Side chain swaps in a minibinder against a DUF934 protein

The target, a DUF934 domain-containing protein from Pseudomonadota: MSVLIRDGRVVDNLWPLLPEEEGAAAPLPAAGRILLHLPRWLEESRNPQRAACGVWLQPHEDPELLVPDLPTLPVIALSFPVFTDGRAYSQARLLRQRHGFQGELRAVGDVLRDQLSAMARCGFDAFLLRADQSPEAALAALGGGPRPPWPRWP

The starting binder: EEELFEIPFEEDGYEFELRIERKRDENGNPYFVVEINVTITGGKFDEELFEDVLYIFDLIIKAFIRRQ

Here is the predicted structure of the unmutated complex.
Amino acid sequence: MSVLIRDGRVVDNLWPLLPEEEGAAAPLPAAGRILLHLPRWLEESRNPQRAACGVWLQPHEDPELLVPDLPTLPVIALSFPVFTDGRAYSQARLLRQRHGFQGELRAVGDVLRDQLSAMARCGFDAFLLRADQSPEAALAALGGGPRPPWPRWP
Amino acid sequence: EEELFEIPFEEDGYEFELRIERKRDENGNPYFVVEINVTITGGKFDEELFEDVLYIFDLIIKAFIRRQ
């Protein structure tokens, strides 16, 4: 079972991804708390129930398409298909630094404890850990906020 | 050649790129090449941006190496 960490705590606040079933689109739940793939998010632009949903971005998808919605988006999930794919780090930094996104920014997919400090520094504040990762080790990695001994670059 | 990891950041006239490649020598032994490329076009030097992005790269490099 994958564990969600947010604000330095294990939490139960799961936002399941709405499946993209071939030939059928599931209706949006009245209470929200679901993540939509970007194409579905864009299709629902006139549906008032979209306001309670979040968005799931693949690494190739451009977060600039969400800029009009950022003030009210509750959750954006950025996916790491494999731990060696770095595009979501860039997406996160763009959303936080350039566009000032204030909602939950969630790392999903191949999320390992060793990545958490880097993810947090890029602006992620929620982490859906891969099932084989220790929540205790992950919390320790985040709580030990690094004071880098890194010397000044020339 | 095996390319394992690449991140671009582009902010305020700075282009940063981190590449980490795991390669093999003639005997099949793995080794790593870490490349950091920074292009600065115009403006005054923004030390805080520069240091912040390089700090992020340091965290990523360490996480990557620990996994290998």
């Amino acid at each position: 079972m994958s564990v969600l960490i947010r604000d330095g705590r294990v939490v139960d606040n799961l936002w399941p991804l709405l499946p993209e079933e071939e030939g059928a689109a599931a209706p949006l739940p009245a209470a929200g708390r679901i993540l939509l793939h970007l194409p579905r998010w864009l299709e629902e632009s006139r549906n008032p129930q979209r306001a309670a949903c979040g968005v799931w971005l693949q690494p190739h998808e451009d977060p600039e398409l969400l800029v009009p919605d950022l003030p009210t988006l509750p959750v954006i999930a950025l996916s790491f298909p494999v731990f060696t794919d770095g595009r979501a780090y860039s997406q996160a930094r763009l959303l936080r630094q350039r566009h000032g996104f204030q909602g939950e920014l969630r790392a999903v997919g191949d999320v390992l404890r060793d990545q958490l400090s880097a993810m947090a520094r890029c602006g992620f504040d929620a982490f859906l850990l891969r099932a084989d990762q220790s929540p205790e080790a992950a919390l320790a990695a985040l709580g030990g906020g690094p004071r880098p001994p890194w010397p000044r670059w020339p | 050649e095996e390319e394992l990891f690449e991140i671009p950041f582009e902010e305020d006239g700075y282009e940063f790129e981190l590449r980490i490649e795991r390669k093999r020598d003639e005997n099949g032994n793995p080794y790593f090449v870490v490349e950091i490329n920074v292009t600065i076009t115009g403006g005054k030097f923004d030390e805080e941006l520069f240091e912040d992005v390089l700090y992020i790269f340091d965290l990523i490099i360490k996480a990557f190496i620990r996994r290998q």

The binder had 68 residues, so every higher residue number here belongs to the target. Its first strand lay along target Thr84, Gly86, Tyr89, Ser90 and Arg93, while its helix reached Phe83, Leu112, Asp114, Ser117, Ala118 and Arg121. All structures and binding outcomes came from computation, not from measurement. Each round was compared with the reference, the best design up to that point.

1. We began with tyrosine in place of Glu11 and phenylalanine in place of Leu54. Predicted affinity stood below the reference's. Glu11 had formed a salt bridge with Arg93, whereas the uncharged tyrosine rested against Gln97. Position 54 made no lasting contact either way, so the lost charge pair seemed the likelier cause.

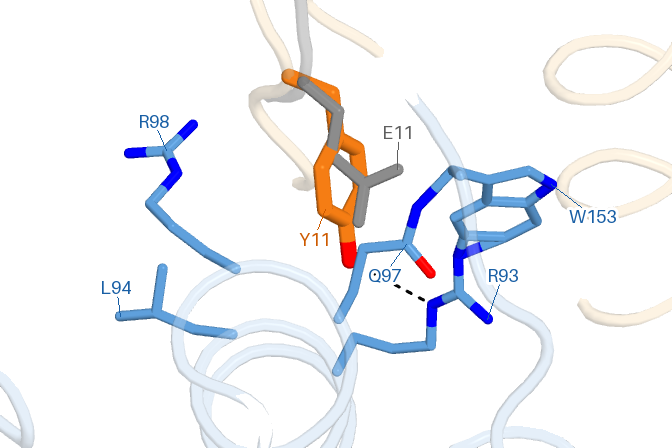
Tyrosine (orange) in place of Glu11 (gray), with target residues in blue, including Arg93 and Gln97. In every panel, a dashed line is a polar contact in that particular model; the text counts only contacts that most of the models share.

2. Next came arginine in place of Glu6 and isoleucine in place of Leu54. The bottom line was no real change in predicted binding. Position 6 only grazed Gly86 with either charge, and position 54 stayed clear of the target. We kept neither swap.

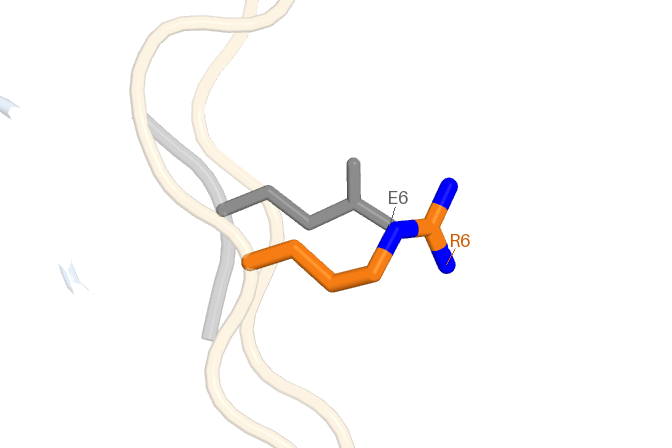
Arginine in place of Glu6, with no target residue near enough to draw.

3. With tyrosine in place of Phe9 and aspartate in place of Tyr55, affinity was estimated to be close to the reference's. Tyr9 hydrogen-bonded to Arg93 but left Tyr89, and Asp55 exchanged packing against Arg121 for a salt bridge. Gains and losses may have cancelled, and the reference stayed.

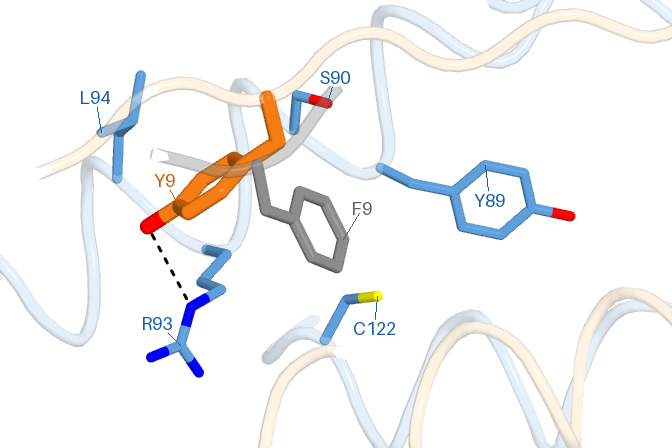
Tyrosine in place of Phe9, near target Tyr89, Ser90 and Arg93.

4. Glutamine in place of Val53, with histidine in place of Arg67, put predicted affinity below the reference's. Gln53 gained a hydrogen bond to Arg93, while Glu11 lost its salt bridge there, perhaps through competition. His67 still touched Phe83 and Leu112 but no longer Asp114.

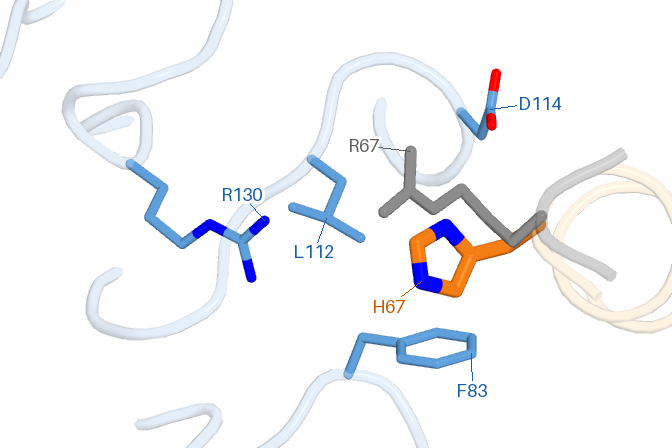
Histidine in place of Arg67, near target Phe83, Leu112 and Asp114.

5. For methionine in place of Phe5, the verdict was improved predicted binding, and this became the reference. Methionine still lay against Thr84 and Gly86 but gave up Tyr89, and binder Phe64 left Phe83. Lost contacts hardly explained a gain, though a flexible chain may have fitted here more easily than a ring.

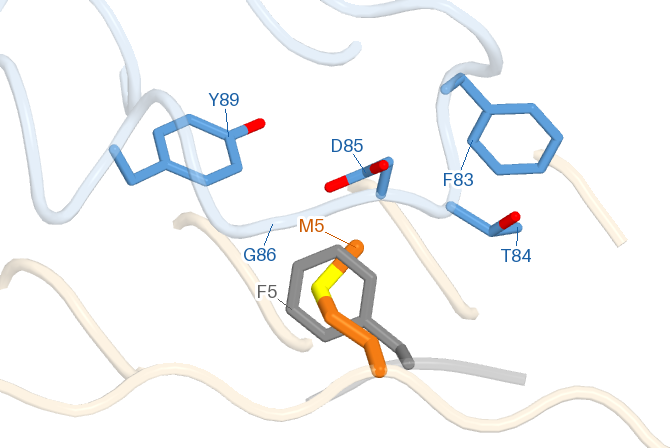
Methionine in place of Phe5, near target Thr84, Gly86 and Tyr89.

6. With aspartate in place of both Tyr55 and Leu59, estimated affinity was near the reference's. Both aspartates formed salt bridges with Arg121, which the old residues had packed against, and Asp59 hydrogen-bonded to Ser117. Binder Asp52 lost its own bridge to Arg121, suggesting that the acids were competing. Neither swap was kept.

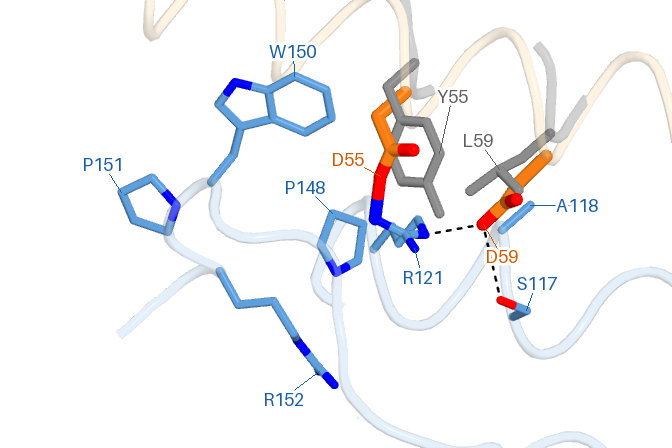
Aspartates in place of Tyr55 and Leu59, near target Ser117, Arg121 and Trp150.

7. Arginine in place of Glu3 left predicted affinity level with the reference's. The glutamate had only brushed Thr84 and the arginine found no stable partner, so charge probably mattered little at this edge. Glu3 stayed.

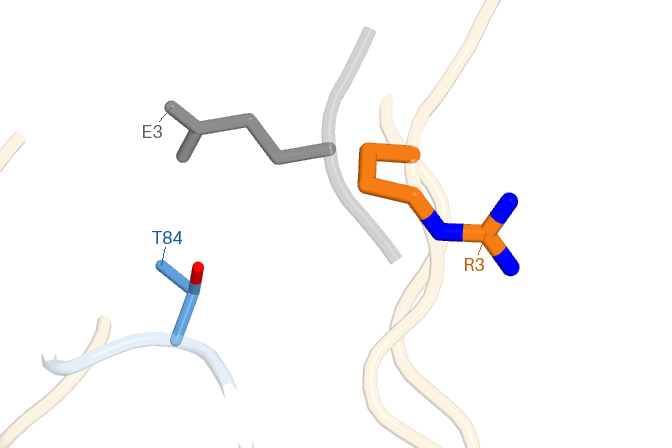
Arginine in place of Glu3, beside target Thr84.

8. We then had valine in place of Tyr55 and glutamate in place of Asp58. The upshot was essentially unaffected predicted binding, and no new reference. Valine still leaned on Arg121, suggesting that a ring was unnecessary, and neither acid at 58 engaged the target.

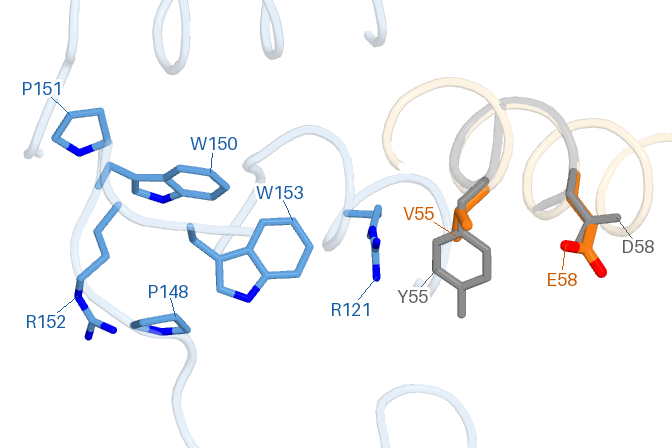
Valine in place of Tyr55 and glutamate in place of Asp58, near target Arg121 and Trp150.

9. With tyrosine in place of Pro8 and aspartate in place of Asn27, affinity was estimated to be higher than the reference's, and both were carried forward. Position 8 kept its backbone hydrogen bond to Ser90, and 27 remained away from the target. Binder Glu10 gained a salt bridge with Arg98 and Glu11 reached Gln97, while Phe9 left Tyr89. Removing proline may have let the strand settle differently, but neither swap was tested alone.

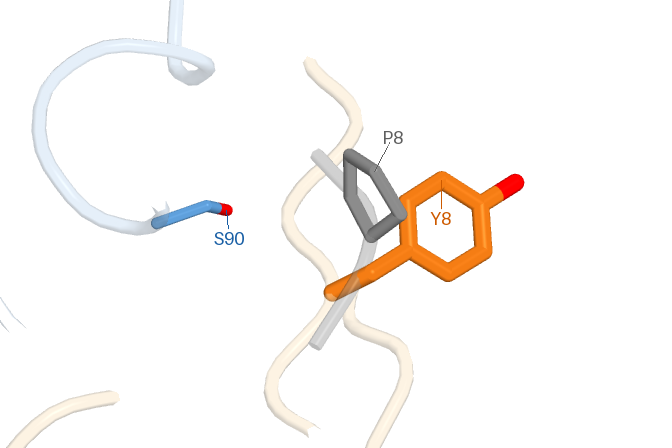
Tyrosine in place of Pro8, beside target Ser90.

10. Aspartate in place of Glu11, with phenylalanine in place of Leu59, left predicted affinity far below the reference's. The shorter acid kept the Arg93 salt bridge but lost its packing against Arg93 and Gln97. Phe59 lost Arg121, and binder Ile56 lost Cys122. Too little reach at 11, too much bulk at 59, or both could have been responsible.

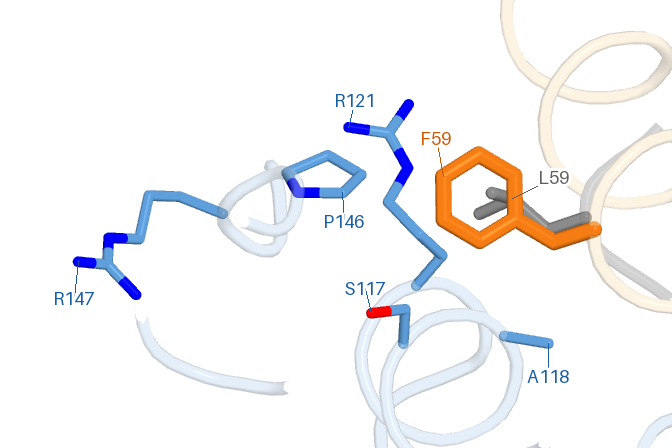
Phenylalanine in place of Leu59, near target Ser117, Ala118 and Arg121.

11. For tryptophan in place of both Glu11 and Tyr55, the bottom line was much poorer predicted binding. Trp11 abandoned Arg93 and Gln97 for Trp153. Trp55 kept Arg121 but lost Pro146 and Pro148, which the tyrosine had by then been touching. The larger rings apparently could not make up for what was lost.

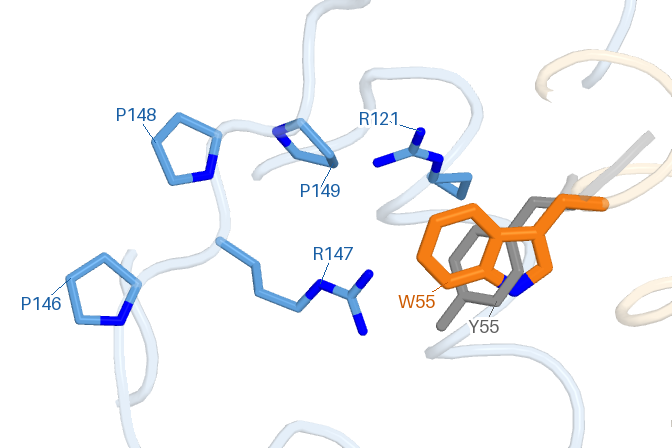
Tryptophan in place of Tyr55, near target Arg121, Pro146 and Pro148.

12. With valine in place of Ile7 and glutamate in place of Asp52, estimated affinity exceeded the reference's, so both were adopted. Valine covered Gly86 and Tyr89 as isoleucine had. Glu52 paired only with Arg121, where aspartate had also reached Arg93. These contacts did not explain the gain or show which swap supplied it.

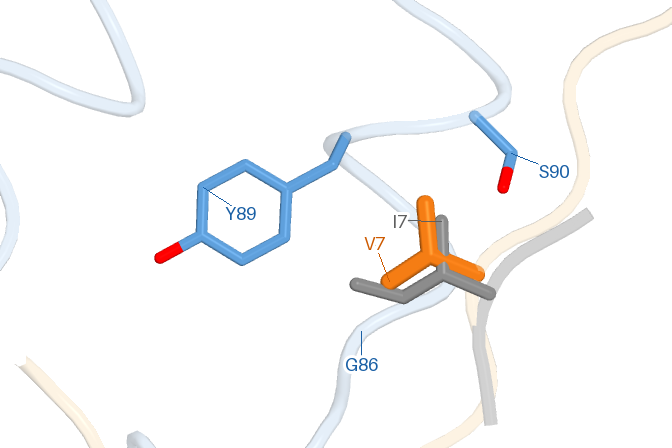
Valine in place of Ile7, near target Gly86, Tyr89 and Ser90.

13. Aspartate in place of both Glu10 and Leu59 left predicted affinity level with the reference's, which we retained. Asp10 preserved the backbone hydrogen bond and salt bridge to Arg98. Asp59 replaced packing against Ser117 and Arg121 with a hydrogen bond and a salt bridge, apparently an even trade.

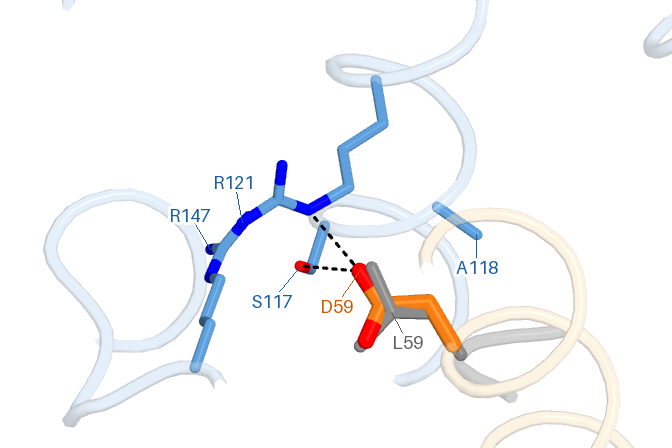
Aspartate in place of Leu59, near target Ser117, Ala118 and Arg121.

14. For tryptophan in place of Glu11 and glutamate in place of Gln68, the verdict was poorer predicted binding. Trp11 touched Gln97 but lost Arg93. Gln68 had skimmed Phe83 and Thr84, whereas Glu68 paired with Arg113 and made backbone hydrogen bonds with Asp114, bringing two negative charges together. That repulsion may have added to the cost of losing Glu11.

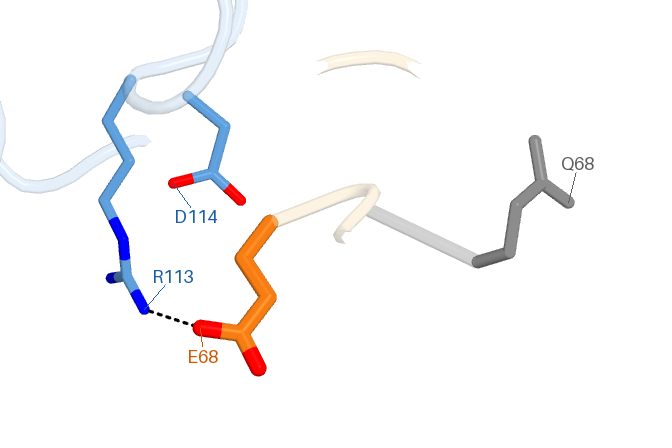
Glutamate in place of Gln68, near target Arg113 and Asp114, with the old binder overlaid on the new pose.

15. With histidine in place of Arg67, affinity was estimated to be close to the reference's, and arginine stayed. Histidine kept Phe83 and Leu112, turned the Asp114 salt bridge into a hydrogen bond, and avoided repulsion from Arg113 and Arg130. This pointed toward Gln53 as the problem in round 4, although the reference had since changed.

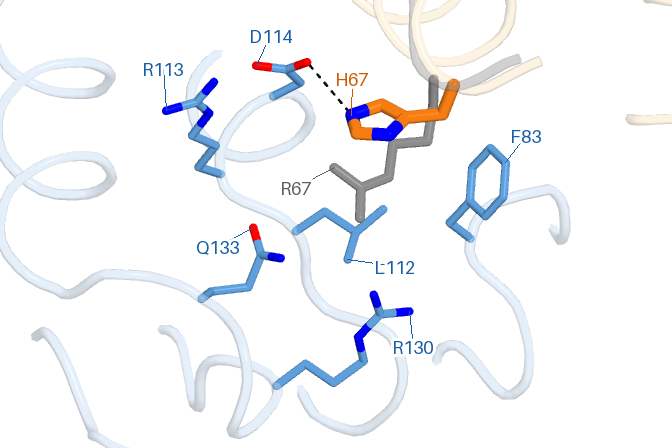
Histidine in place of Arg67, near target Phe83, Leu112, Arg113, Asp114 and Arg130.

16. Glutamate in place of Met5, with aspartate in place of Glu11, put predicted affinity below the reference's. Glu5 made backbone hydrogen bonds with Thr84 and Gly86 where methionine had packed, but also sat against acidic Asp85. Asp11 again kept its salt bridge while losing its packing. Either swap could have hurt.

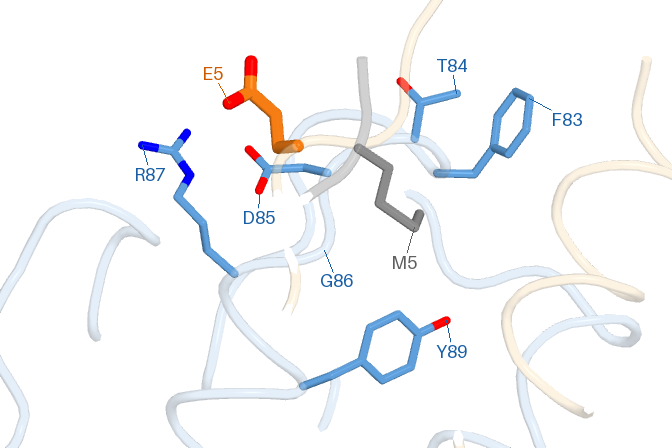
Glutamate in place of Met5, near target Thr84, Asp85 and Gly86.

The best design came from round 12 and carried Met5, Val7, Tyr8, Asp27 and Glu52. Its predicted binding was far better than the starting binder's, with a confidently modelled interface.

Its sequence: EEELMEVYFEEDGYEFELRIERKRDEDGNPYFVVEINVTITGGKFDEELFEEVLYIFDLIIKAFIRRQ

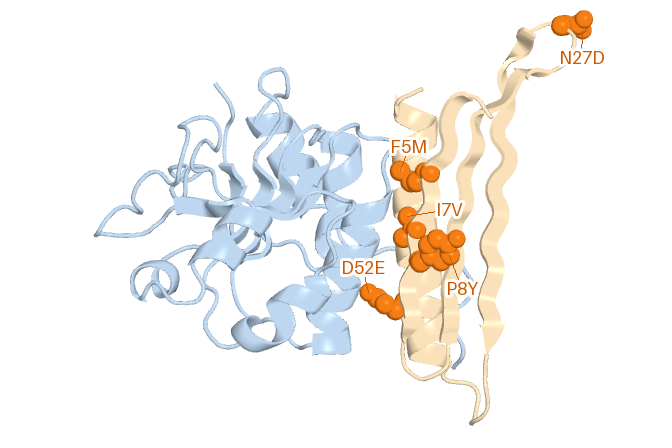
The whole final complex, with the target pale blue, the binder pale orange and the changed side chains as orange spheres.

So what did this target want? Along the strand, the predictions favored modest hydrophobic side chains, Met5 and Val7, over target Thr84, Gly86 and Tyr89. They also favored a backbone hydrogen bond from position 8 to Ser90, a ring at 9 against Arg93, and an acid at 10 facing Arg98. Glutamate at 11, reaching both Arg93 and Gln97, was the most consistent preference: every design without it fared worse, although each carried a second swap.

Along the helix, the predictions favored Glu52, Tyr55, Ile56 and Leu59 around target Arg121, and tolerated smaller or acidic residues at 55 and 59. Ile60, Ala63 and Phe64, never varied, covered Tyr89, Asp114 and Thr84, and either arginine or histidine served at 67. With the caution that these swaps came in pairs, the predictions argued against tryptophan at 55, phenylalanine at 59, glutamine at 53, and acids at 5 or 68, next to the target's own aspartates.